# Editing an antibody Fv against a HicA family toxin

The binder covers a run of target strand, the neighbouring loops and parts of two helices, a surface rich in arginine with a few hydrophobic side chains. The target is a HicA family addiction module toxin from an Omnitrophica bacterium. Every structure here is computed, and every statement about binding rests on a predicted interface, not a measurement.

Target: MPPRKPPVLSGRALVKALESLGYQQVSQRGSHVKLKRRYHEGEHTLVVPLHKELDKGTLGSIINRLKKYIPEETILEALQRHK

Starting Fv: VH: DVQLQESGPSLVKPSQTLSLTCSVTGDSVSYGAWSWIRKFPGNRLEYMGYVLGYGYVDYNPSLKSRISITRDTSKNQYYLDLNSVTTEDTATYYCANANPNYWGQGTLVTVSA VL: DIVLTQSPATLSVTPGNSVSLSCRASQSEDIFVHWYQQKSHESPRLLIKATTELMSGIPSRFSGSGSGTDFTLSINSVETEDFGMYFCQQNYGPATTFGGGTKLEIK

Here is the predicted structure of the unmutated complex.
Amino acid sequence: MPPRKPPVLSGRALVKALESLGYQQVSQRGSHVKLKRRYHEGEHTLVVPLHKELDKGTLGSIINRLKKYIPEETILEALQRHK
Amino acid sequence: DVQLQESGPSLVKPSQTLSLTCSVTGDSVSYGAWSWIRKFPGNRLEYMGYVLGYGYVDYNPSLKSRISITRDTSKNQYYLDLNSVTTEDTATYYCANANPNYWGQGTLVTVSA
Amino acid sequence: DIVLTQSPATLSVTPGNSVSLSCRASQSEDIFVHWYQQKSHESPRLLIKATTELMSGIPSRFSGSGSGTDFTLSINSVETEDFGMYFCQQNYGPATTFGGGTKLEIK
Repeated sequence: MPPRKPPVLSGRALVKALESLGYQQVSQRGSHVKLKRRYHEGEHTLVVPLHKELDKGTLGSIINRLKKYIPEETILEALQRHK
Repeated sequence: DVQLQESGPSLVKPSQTLSLTCSVTGDSVSYGAWSWIRKFPGNRLEYMGYVLGYGYVDYNPSLKSRISITRDTSKNQYYLDLNSVTTEDTATYYCANANPNYWGQGTLVTVSA
Repeated sequence: DIVLTQSPATLSVTPGNSVSLSCRASQSEDIFVHWYQQKSHESPRLLIKATTELMSGIPSRFSGSGSGTDFTLSINSVETEDFGMYFCQQNYGPATTFGGGTKLEIK
């Protein structure tokens, strides 16, 4: 697969992308929203800072965690659609 | 804008499979999450489950043994199959996106002998 | 599962007055609650997302508040178009659940 670059996006845009991947907003503390996706015998939880623009390190870390559960191309399509 | 519309039988006999179709326009079923929700007589809502555009499903545990949600991206549709229905499955069935802010109009399904 | 208990089951109000609708979660702190309105012969619509976020196109007389296990939907100066059913919802627990609903009706 060719190398792919995630788009620049806000925390709120990332939340919308995650919702399209089956994550649901479950709680918030300050500027950080917790999302959860239920799957067969467990769940996966993510915390997204609601910054107007996510830094590359934060976004990259979230993508790496998502790749455990979701194909990378599917993740990148969702991010691009919601940027 | 996104529109969802339910179709299928309005009357199903006990022990049969209830099968409904949701037709989606204004967005592609290949992306996002697509859900089924039902409202019982007496106004109780139950979230039944969803299918993701790439095919992954998540079901309400109370229905897991009887429910199947699938999609057909070429028709831009997704489906509900609920097996072994009883009169307690009589409800208005809605299709909706997963967080649901776009809902179909709902279709009443009566389960009766 | 997290049970959401809505009260009262029915709330009668004269248009122009303000009301508060209650949703109580059986457990969990710091969860979000989402609020839906369903008028007669219509589909539900999302009013408030994530406890406090008013959805686009929803009149500003609606607001959401709460924390811990207690959540409130407030309607300032109820209008005749506001009568109908109101449901709260949570996604924190093992299954998504809705509250039993509050019927808002004309007094």

Numbering is sequential along each chain, not by an antibody scheme. Binder residues are labelled heavy or light; the rest belong to the target.

## Asparagine in place of heavy Gly32, threonine in place of heavy Tyr54, glutamine in place of light Thr96

Heavy Gly32 grazes Ser20, heavy Tyr54 hydrogen-bonds to Arg37 and lies against Ile70 and Thr74, and light Thr96 hydrogen-bonds to Arg38. The mutant is predicted to bind more loosely than the starting design. It yields no reliable placement on the target, so the cause stays unclear.

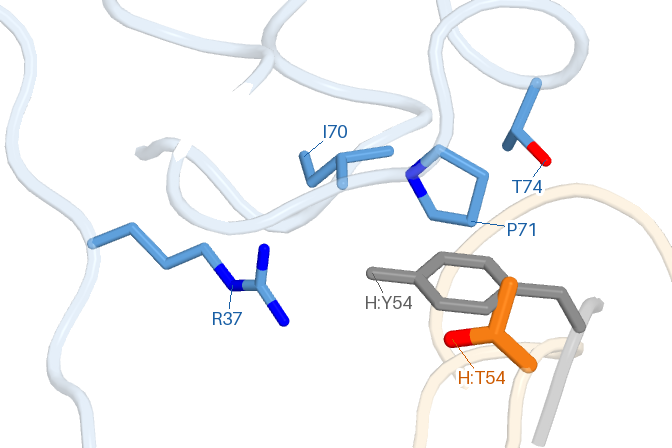
Threonine (orange) in place of heavy Tyr54 (gray), with target Arg37, Ile70, Pro71 and Thr74 in blue. These views use one predicted model apiece and draw its polar contacts as dashes; the text goes by what most predictions agree on, which may be fewer bonds.

## Methionine in place of heavy Tyr54, arginine in place of heavy Pro100

Heavy Tyr54 reaches Arg37, Ile70 and Thr74, while heavy Pro100 has no lasting contact. In the model, this mutant seems a stronger binder, and both edits carry forward. Methionine keeps only Ile70, and arginine finds no steady partner. The light chain picks up contacts with Ser27 and Val33, but hydrogen bonds to Glu19 and Gln24 disappear, so the contacts hardly explain the gain.

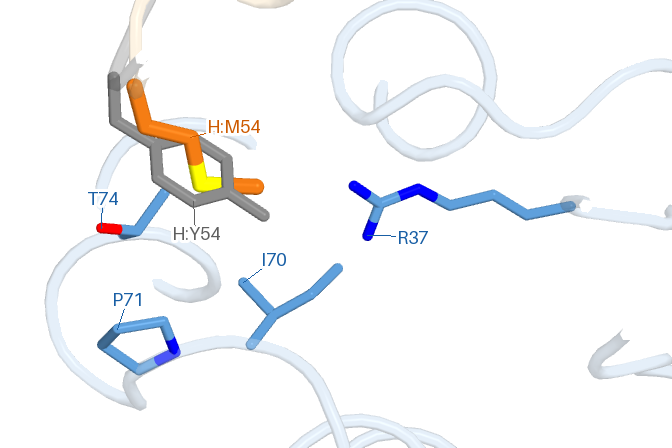
Methionine in place of heavy Tyr54, near Arg37, Ile70 and Thr74.

## Glutamine in place of heavy Tyr50, isoleucine in place of both heavy Tyr56 and light Asn91

Heavy Tyr50 hydrogen-bonds to the Gly22 backbone, and heavy Tyr56 rests on Arg37. Light Asn91 touches Gln24 and binds Arg38 through its backbone. Versus the best design so far, predicted binding is worse. The complex is too uncertain to read, though removing two aromatic rings together may cost too much surface.

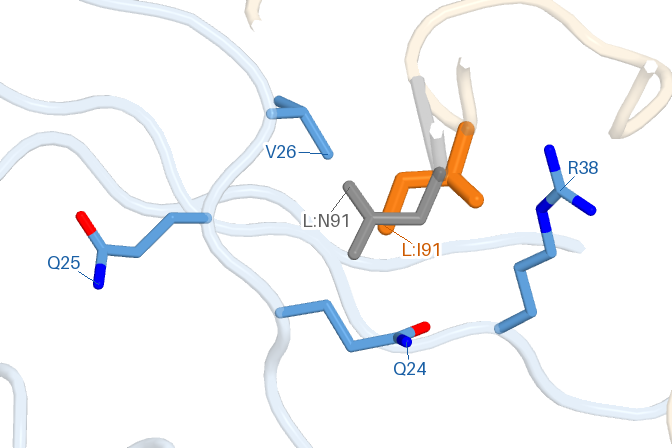
Isoleucine in place of light Asn91, near Gln24, Val26 and Arg38.

## Phenylalanine in place of heavy Leu52, threonine in place of heavy Tyr56

Heavy Leu52 covers Leu21 and Gly22, and heavy Tyr56 meets Arg37. The modelled interaction loses strength. Phenylalanine adds Arg37 and threonine touches Tyr39 instead, but heavy Tyr50 lets go of Gly22 and heavy Met54 of Ile70, suggesting a less snug loop.

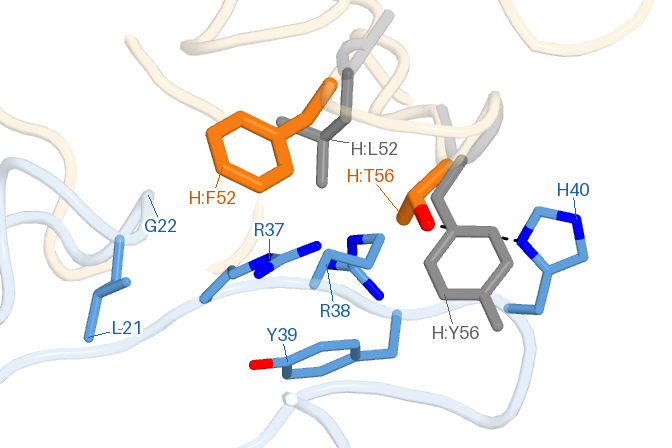
Phenylalanine in place of heavy Leu52 and threonine in place of heavy Tyr56, near Gly22, Arg37 and Tyr39, with the old binder overlaid.

## Valine in place of heavy Leu52, proline in place of heavy Asn99, histidine in place of light Asn91

Heavy Leu52 contacts Leu21 and Gly22, heavy Asn99 brushes Glu19, and light Asn91 meets Gln24 and Arg38. The edits come out roughly neutral for predicted affinity and are not kept. Valine loses Gly22 and proline has no steady contact, while histidine adds a hydrogen bond to Gln24, so the changes may cancel.

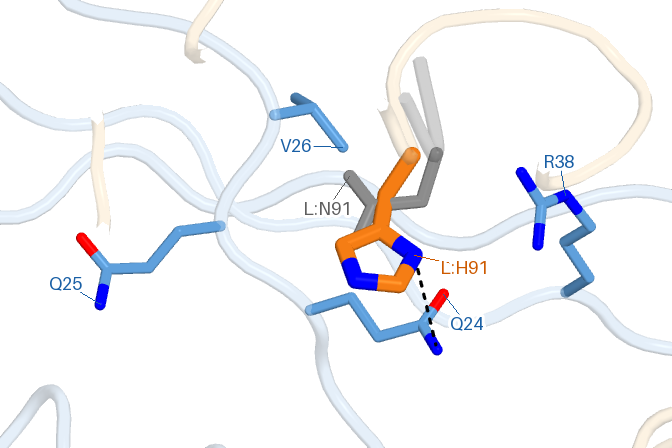
Histidine in place of light Asn91, near Gln24 and Arg38.

## Arginine in place of heavy Ala33, aspartate in place of heavy Met54, glutamate in place of heavy Asp58

Heavy Ala33 just reaches Ser20, heavy Met54 touches Ile70, and heavy Asp58 pairs with Arg38. These edits are expected to make a stronger binder, and all are kept. Arginine hydrogen-bonds to Gln24 and the Gly22 backbone, which heavy Tyr50 releases. Aspartate forms a salt bridge with Arg37, glutamate keeps the one with Arg38, and heavy Asp27 pairs with Arg81. Long polar reach and matched charges probably both help.

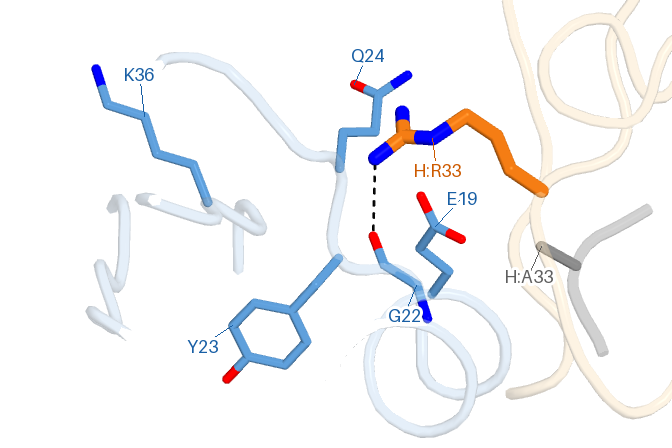
Arginine in place of heavy Ala33, near Gly22, Tyr23 and Gln24.

## Tryptophan in place of heavy Leu52, histidine in place of heavy Tyr56

Heavy Leu52 now touches Gly22 and Arg37, while heavy Tyr56 spans Arg38, Tyr39 and His40. The resulting binder is predicted to be looser than the best design so far. Tryptophan hydrogen-bonds to the Gly22 backbone and lies along Arg37 and Arg38, while histidine holds only Arg38. The binder shifts and loses its Arg81 salt bridge, perhaps to accommodate the bulky indole.

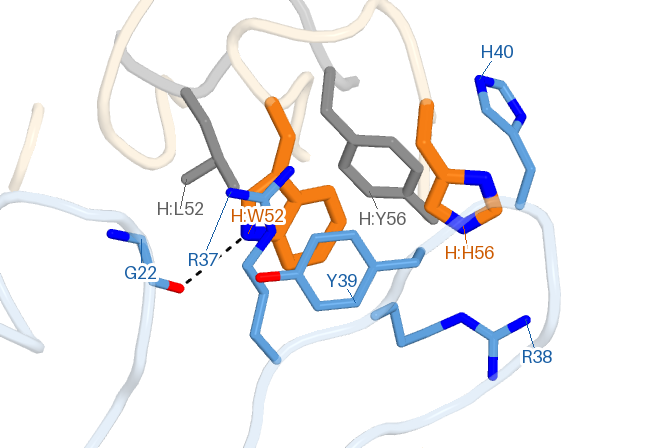
Tryptophan in place of heavy Leu52 and histidine in place of heavy Tyr56, near Gly22, Arg37 and Arg38.

## Tyrosine in place of heavy Arg33, valine in place of heavy Leu52

Heavy Arg33 bridges Gly22 and Gln24, and heavy Leu52 sits against Gly22 and Arg37. Modelled with the target, the mutant looks much weaker. Tyrosine keeps the Gly22 hydrogen bond but not the one to Gln24, valine loses steady contact, and the Arg81 salt bridge goes. Valine appeared in a neutral mutant earlier, which casts suspicion on losing arginine, though the background has changed.

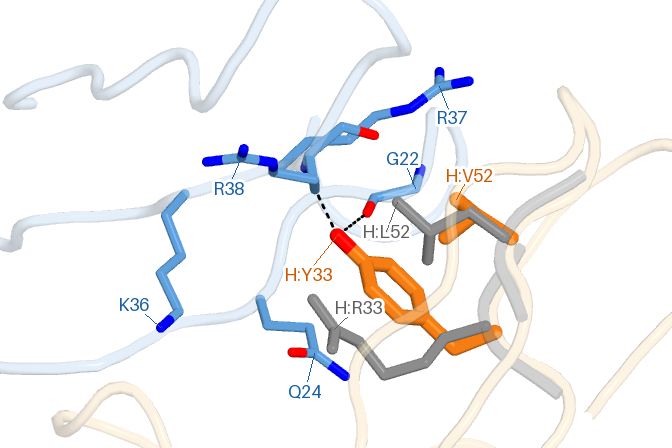
Tyrosine in place of heavy Arg33 and valine in place of heavy Leu52, near Gly22, Gln24 and Arg37, with the old binder overlaid.

## Proline in place of heavy Tyr56, glutamine in place of both light Glu53 and light Tyr92

Heavy Tyr56 covers Arg38 through His40, light Glu53 has no steady partner, and light Tyr92 touches Val26 and Lys36. Predicted binding is better, and all three edits carry forward. Proline retains Tyr39 and His40, light Gln53 hydrogen-bonds to Gln25, and light Gln92 to the Val26 backbone. The binder shifts, bringing heavy Tyr31 onto Ile70 and Thr74. The new bonds and new seating could each contribute.

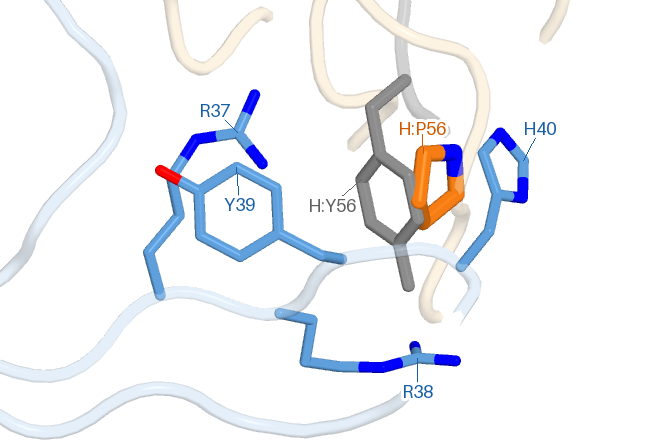
Proline in place of heavy Tyr56, near Arg38, Tyr39 and His40.

## Glutamine in place of heavy Gly55, serine in place of light Asp30

Heavy Gly55 skims His40, and light Asp30 skims Val26 and Ser27. The computed interaction loses a great deal of strength. Glutamine hydrogen-bonds to the Tyr39 and His40 backbones, and serine only grazes Val26. Meanwhile, heavy Asp54 loses Arg37 and heavy Tyr31 loses Ile70. Glycine may allow a loop shape that those contacts need.

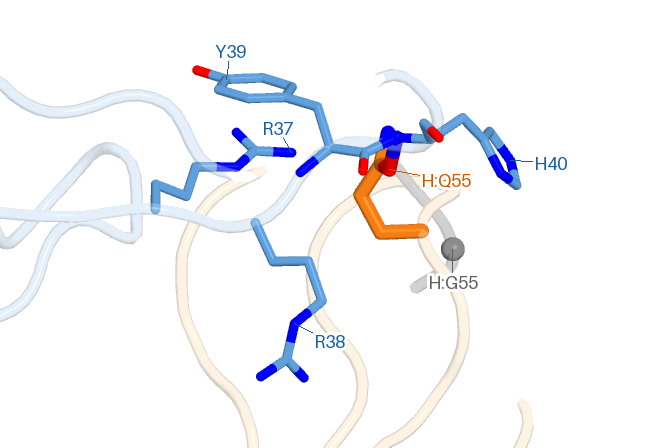
Glutamine in place of heavy Gly55, near Arg38, Tyr39 and His40.

## Valine in place of light Phe32, tyrosine in place of light Gln92

Light Phe32 lies along Gln25, Val26 and Ser27, and light Gln92 hydrogen-bonds to the Val26 backbone. The pair is predicted to enhance affinity and is kept. The restored tyrosine covers Val26 and Ser27. Light Val32 and light Asp30 form backbone-to-backbone hydrogen bonds with Val26 and Gln28, respectively. Compact, beta-branched valine plausibly favors this strand-like pairing, although the starting phenylalanine also made the Val26 bond.

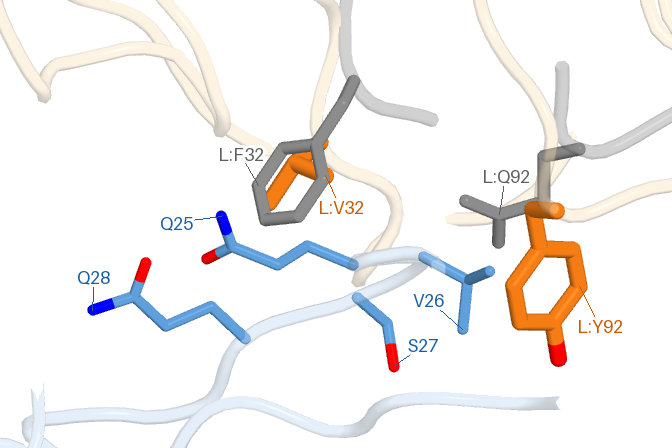
Valine in place of light Phe32 and tyrosine in place of light Gln92, along Gln25 through Gln28.

## Tyrosine in place of heavy Leu52, threonine in place of heavy Arg100

Heavy Leu52 touches Gly22, Arg37 and Arg38, and heavy Arg100 now rests on Glu19 and Ser20. Swapping these in is expected to leave a weaker binder. Tyrosine drops Gly22, threonine has no steady contact, and heavy Tyr31 leaves Ile70. New hydrogen bonds elsewhere, to Gln24 and Gln25, apparently fail to compensate.

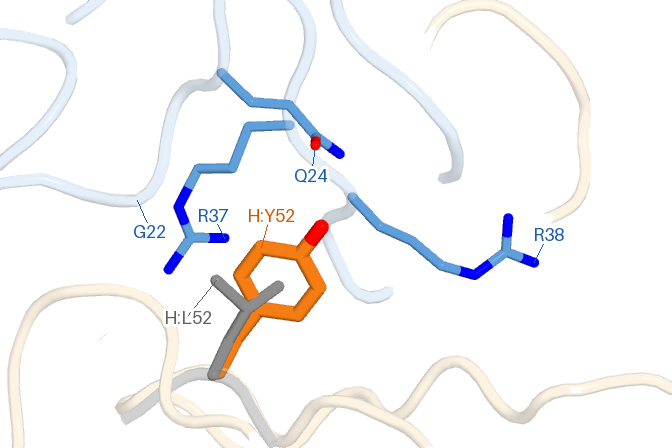
Tyrosine in place of heavy Leu52, near Gly22, Gln24, Arg37 and Arg38.

## Tyrosine in place of heavy Leu52, tryptophan in place of light Tyr92

Heavy Leu52 has those same three partners, and light Tyr92 covers Val26 and Ser27. The mutant is predicted to bind about as tightly as the best design so far, which stands. Tyrosine keeps all three and hydrogen-bonds to the Arg38 backbone, while light Trp92 trades Ser27 for Lys36. Heavy Arg33 loses both hydrogen bonds, perhaps offsetting the gains. Tyrosine can evidently be tolerated, which hints that losing heavy Arg100 hurt the previous mutant.

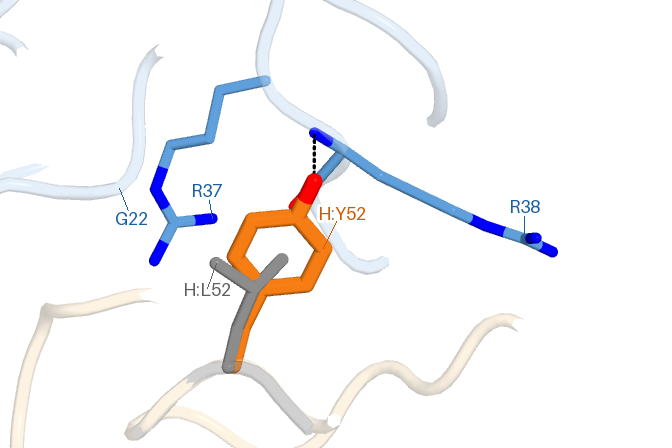
Tyrosine in place of heavy Leu52, near Gly22, Arg37 and Arg38.

## Lysine in place of heavy Arg33, glutamate in place of light Asp30, leucine in place of light Val32

Heavy Arg33 bonds to Gly22 and Gln24, light Asp30 to Gln28 and Arg29, and light Val32 to Val26. The modelled mutant appears far weaker. Both light positions keep their bonds, but lysine holds only Gln24, and heavy Tyr31 loses Leu21, Arg37 and Ile70. A single amine may be a poor substitute for arginine's branched guanidinium.

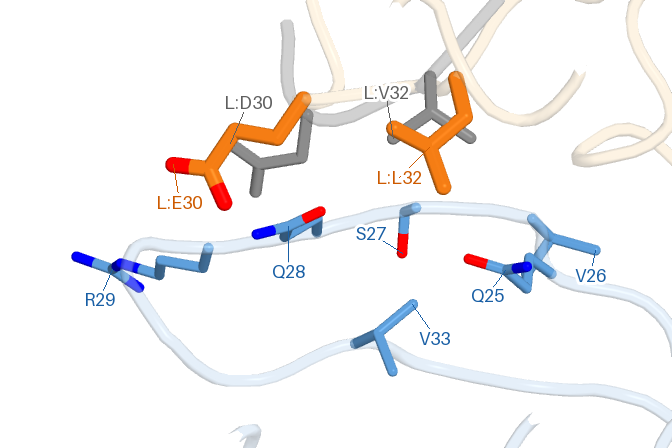
Leucine in place of light Val32 and glutamate in place of light Asp30, along Gln25 through Arg29.

## Tyrosine in place of heavy Asp27, leucine in place of light Val32, glycine in place of light His34

Heavy Asp27 pairs with Arg81, light Val32 runs along Val26 through Gln28, and light His34 hydrogen-bonds to the Gln25 backbone. Predicted binding is worse. Tyrosine and glycine make no steady contact, so two polar anchors go. Leucine adds Gln25, but heavy Tyr31 loses the same three partners as before, so leucine's extra length may also disturb the seating.

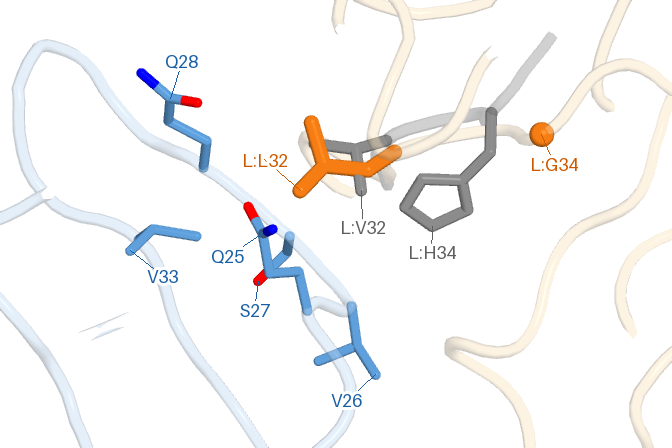
Leucine in place of light Val32 and glycine in place of light His34, near Gln25, Val26 and Gln28.

## Phenylalanine in place of both heavy Tyr31 and heavy Pro56, glutamine in place of heavy Arg100

Heavy Tyr31 lies against Leu21, Ile70 and Thr74, its backbone bonded to Gly22 and Arg37. Heavy Pro56 covers Arg38 through His40, and heavy Arg100 touches Glu19 and Ser20. The modelled interaction weakens. Heavy Phe56 keeps proline's partners, and glutamine hydrogen-bonds to Glu19. Heavy Phe31 moves toward Glu77, Ala78 and Arg81, giving up Ile70 and both backbone bonds, a likely cost.

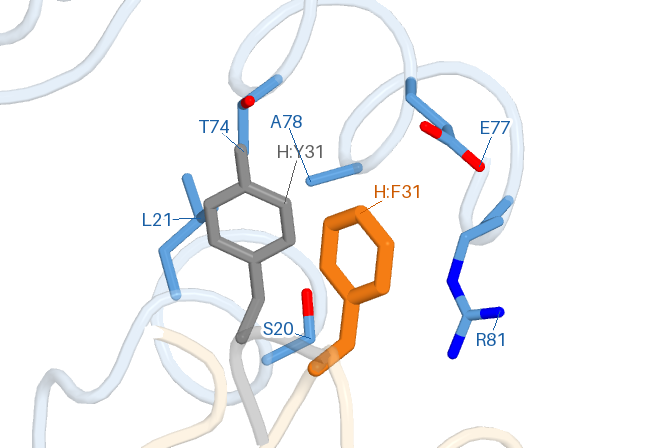
Phenylalanine in place of heavy Tyr31, near Leu21, Thr74, Glu77 and Arg81, with the old binder overlaid.

## Lysine in place of heavy Asp54, leucine in place of light Asn91

Heavy Asp54 pairs with Arg37 and binds His40 through its backbone, while light Asn91 touches Gln24. The edits sharply reduce predicted affinity. Leucine keeps Gln24 and gains a backbone bond with Arg38, but lysine only grazes Arg37, Thr74 and Glu77. The binder shifts and heavy Tyr31 is displaced. Reversing the charge beside Arg37 is the likeliest cause.

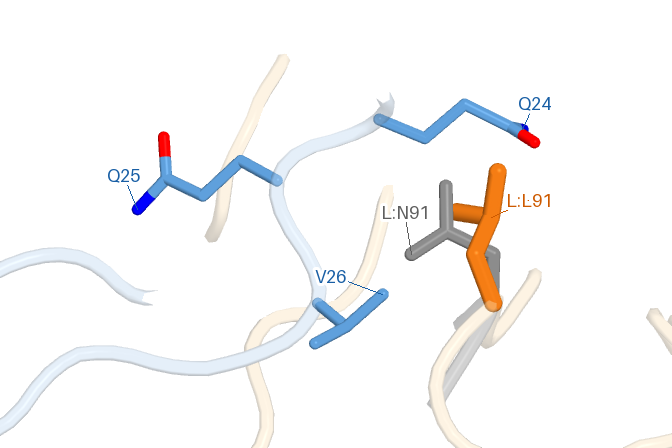
Leucine in place of light Asn91, near Gln24, Gln25 and Val26.

## What this target wants

The best design overall is the mutant that introduced light Val32 and restored light Tyr92. It also carries heavy Arg33, heavy Asp54, heavy Pro56, heavy Glu58, heavy Arg100 and light Gln53. It is predicted to bind far better than the start, with a confidently modelled interface.

Final Fv: VH: DVQLQESGPSLVKPSQTLSLTCSVTGDSVSYGRWSWIRKFPGNRLEYMGYVLGDGPVEYNPSLKSRISITRDTSKNQYYLDLNSVTTEDTATYYCANANRNYWGQGTLVTVSA VL: DIVLTQSPATLSVTPGNSVSLSCRASQSEDIVVHWYQQKSHESPRLLIKATTQLMSGIPSRFSGSGSGTDFTLSINSVETEDFGMYFCQQNYGPATTFGGGTKLEIK

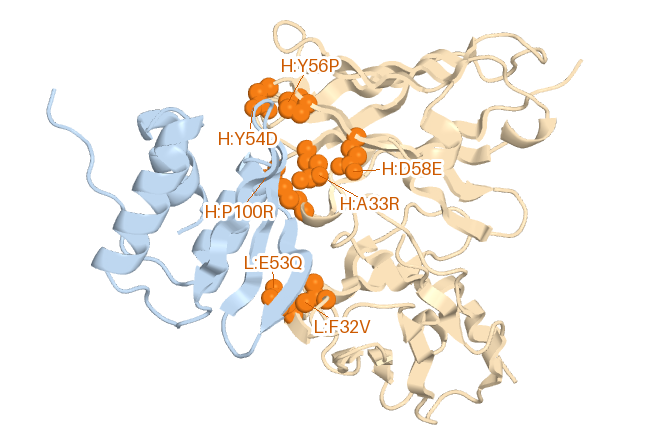
The final complex, with the target pale blue, the binder pale orange and side chains that differ from the start as orange spheres.

Since edits came in groups, individual credit is inferred. The predictions favor acids facing the target's arginines: heavy Asp54 at Arg37, heavy Glu58 at Arg38, heavy Asp27 at Arg81 and light Asp30 at Arg29. Heavy Arg33 supplies long hydrogen-bond donors to Gly22 and Gln24, while heavy Arg100 and light Lys49 face Glu19.

They also favor heavy Tyr31 seated against Leu21, Ile70 and Thr74, leucine at heavy 52, and compact glycine and proline at heavy 55 and 56. Along the target strand, they favor small light Val32 for backbone pairing, an aromatic at light 92, and polar light His34 and light Gln53 at Gln25.

They argue against a positive charge at heavy 54, replacing heavy Arg33, enlarging heavy Gly55 or light Val32, and gaining local contacts at the price of unseating heavy Tyr31.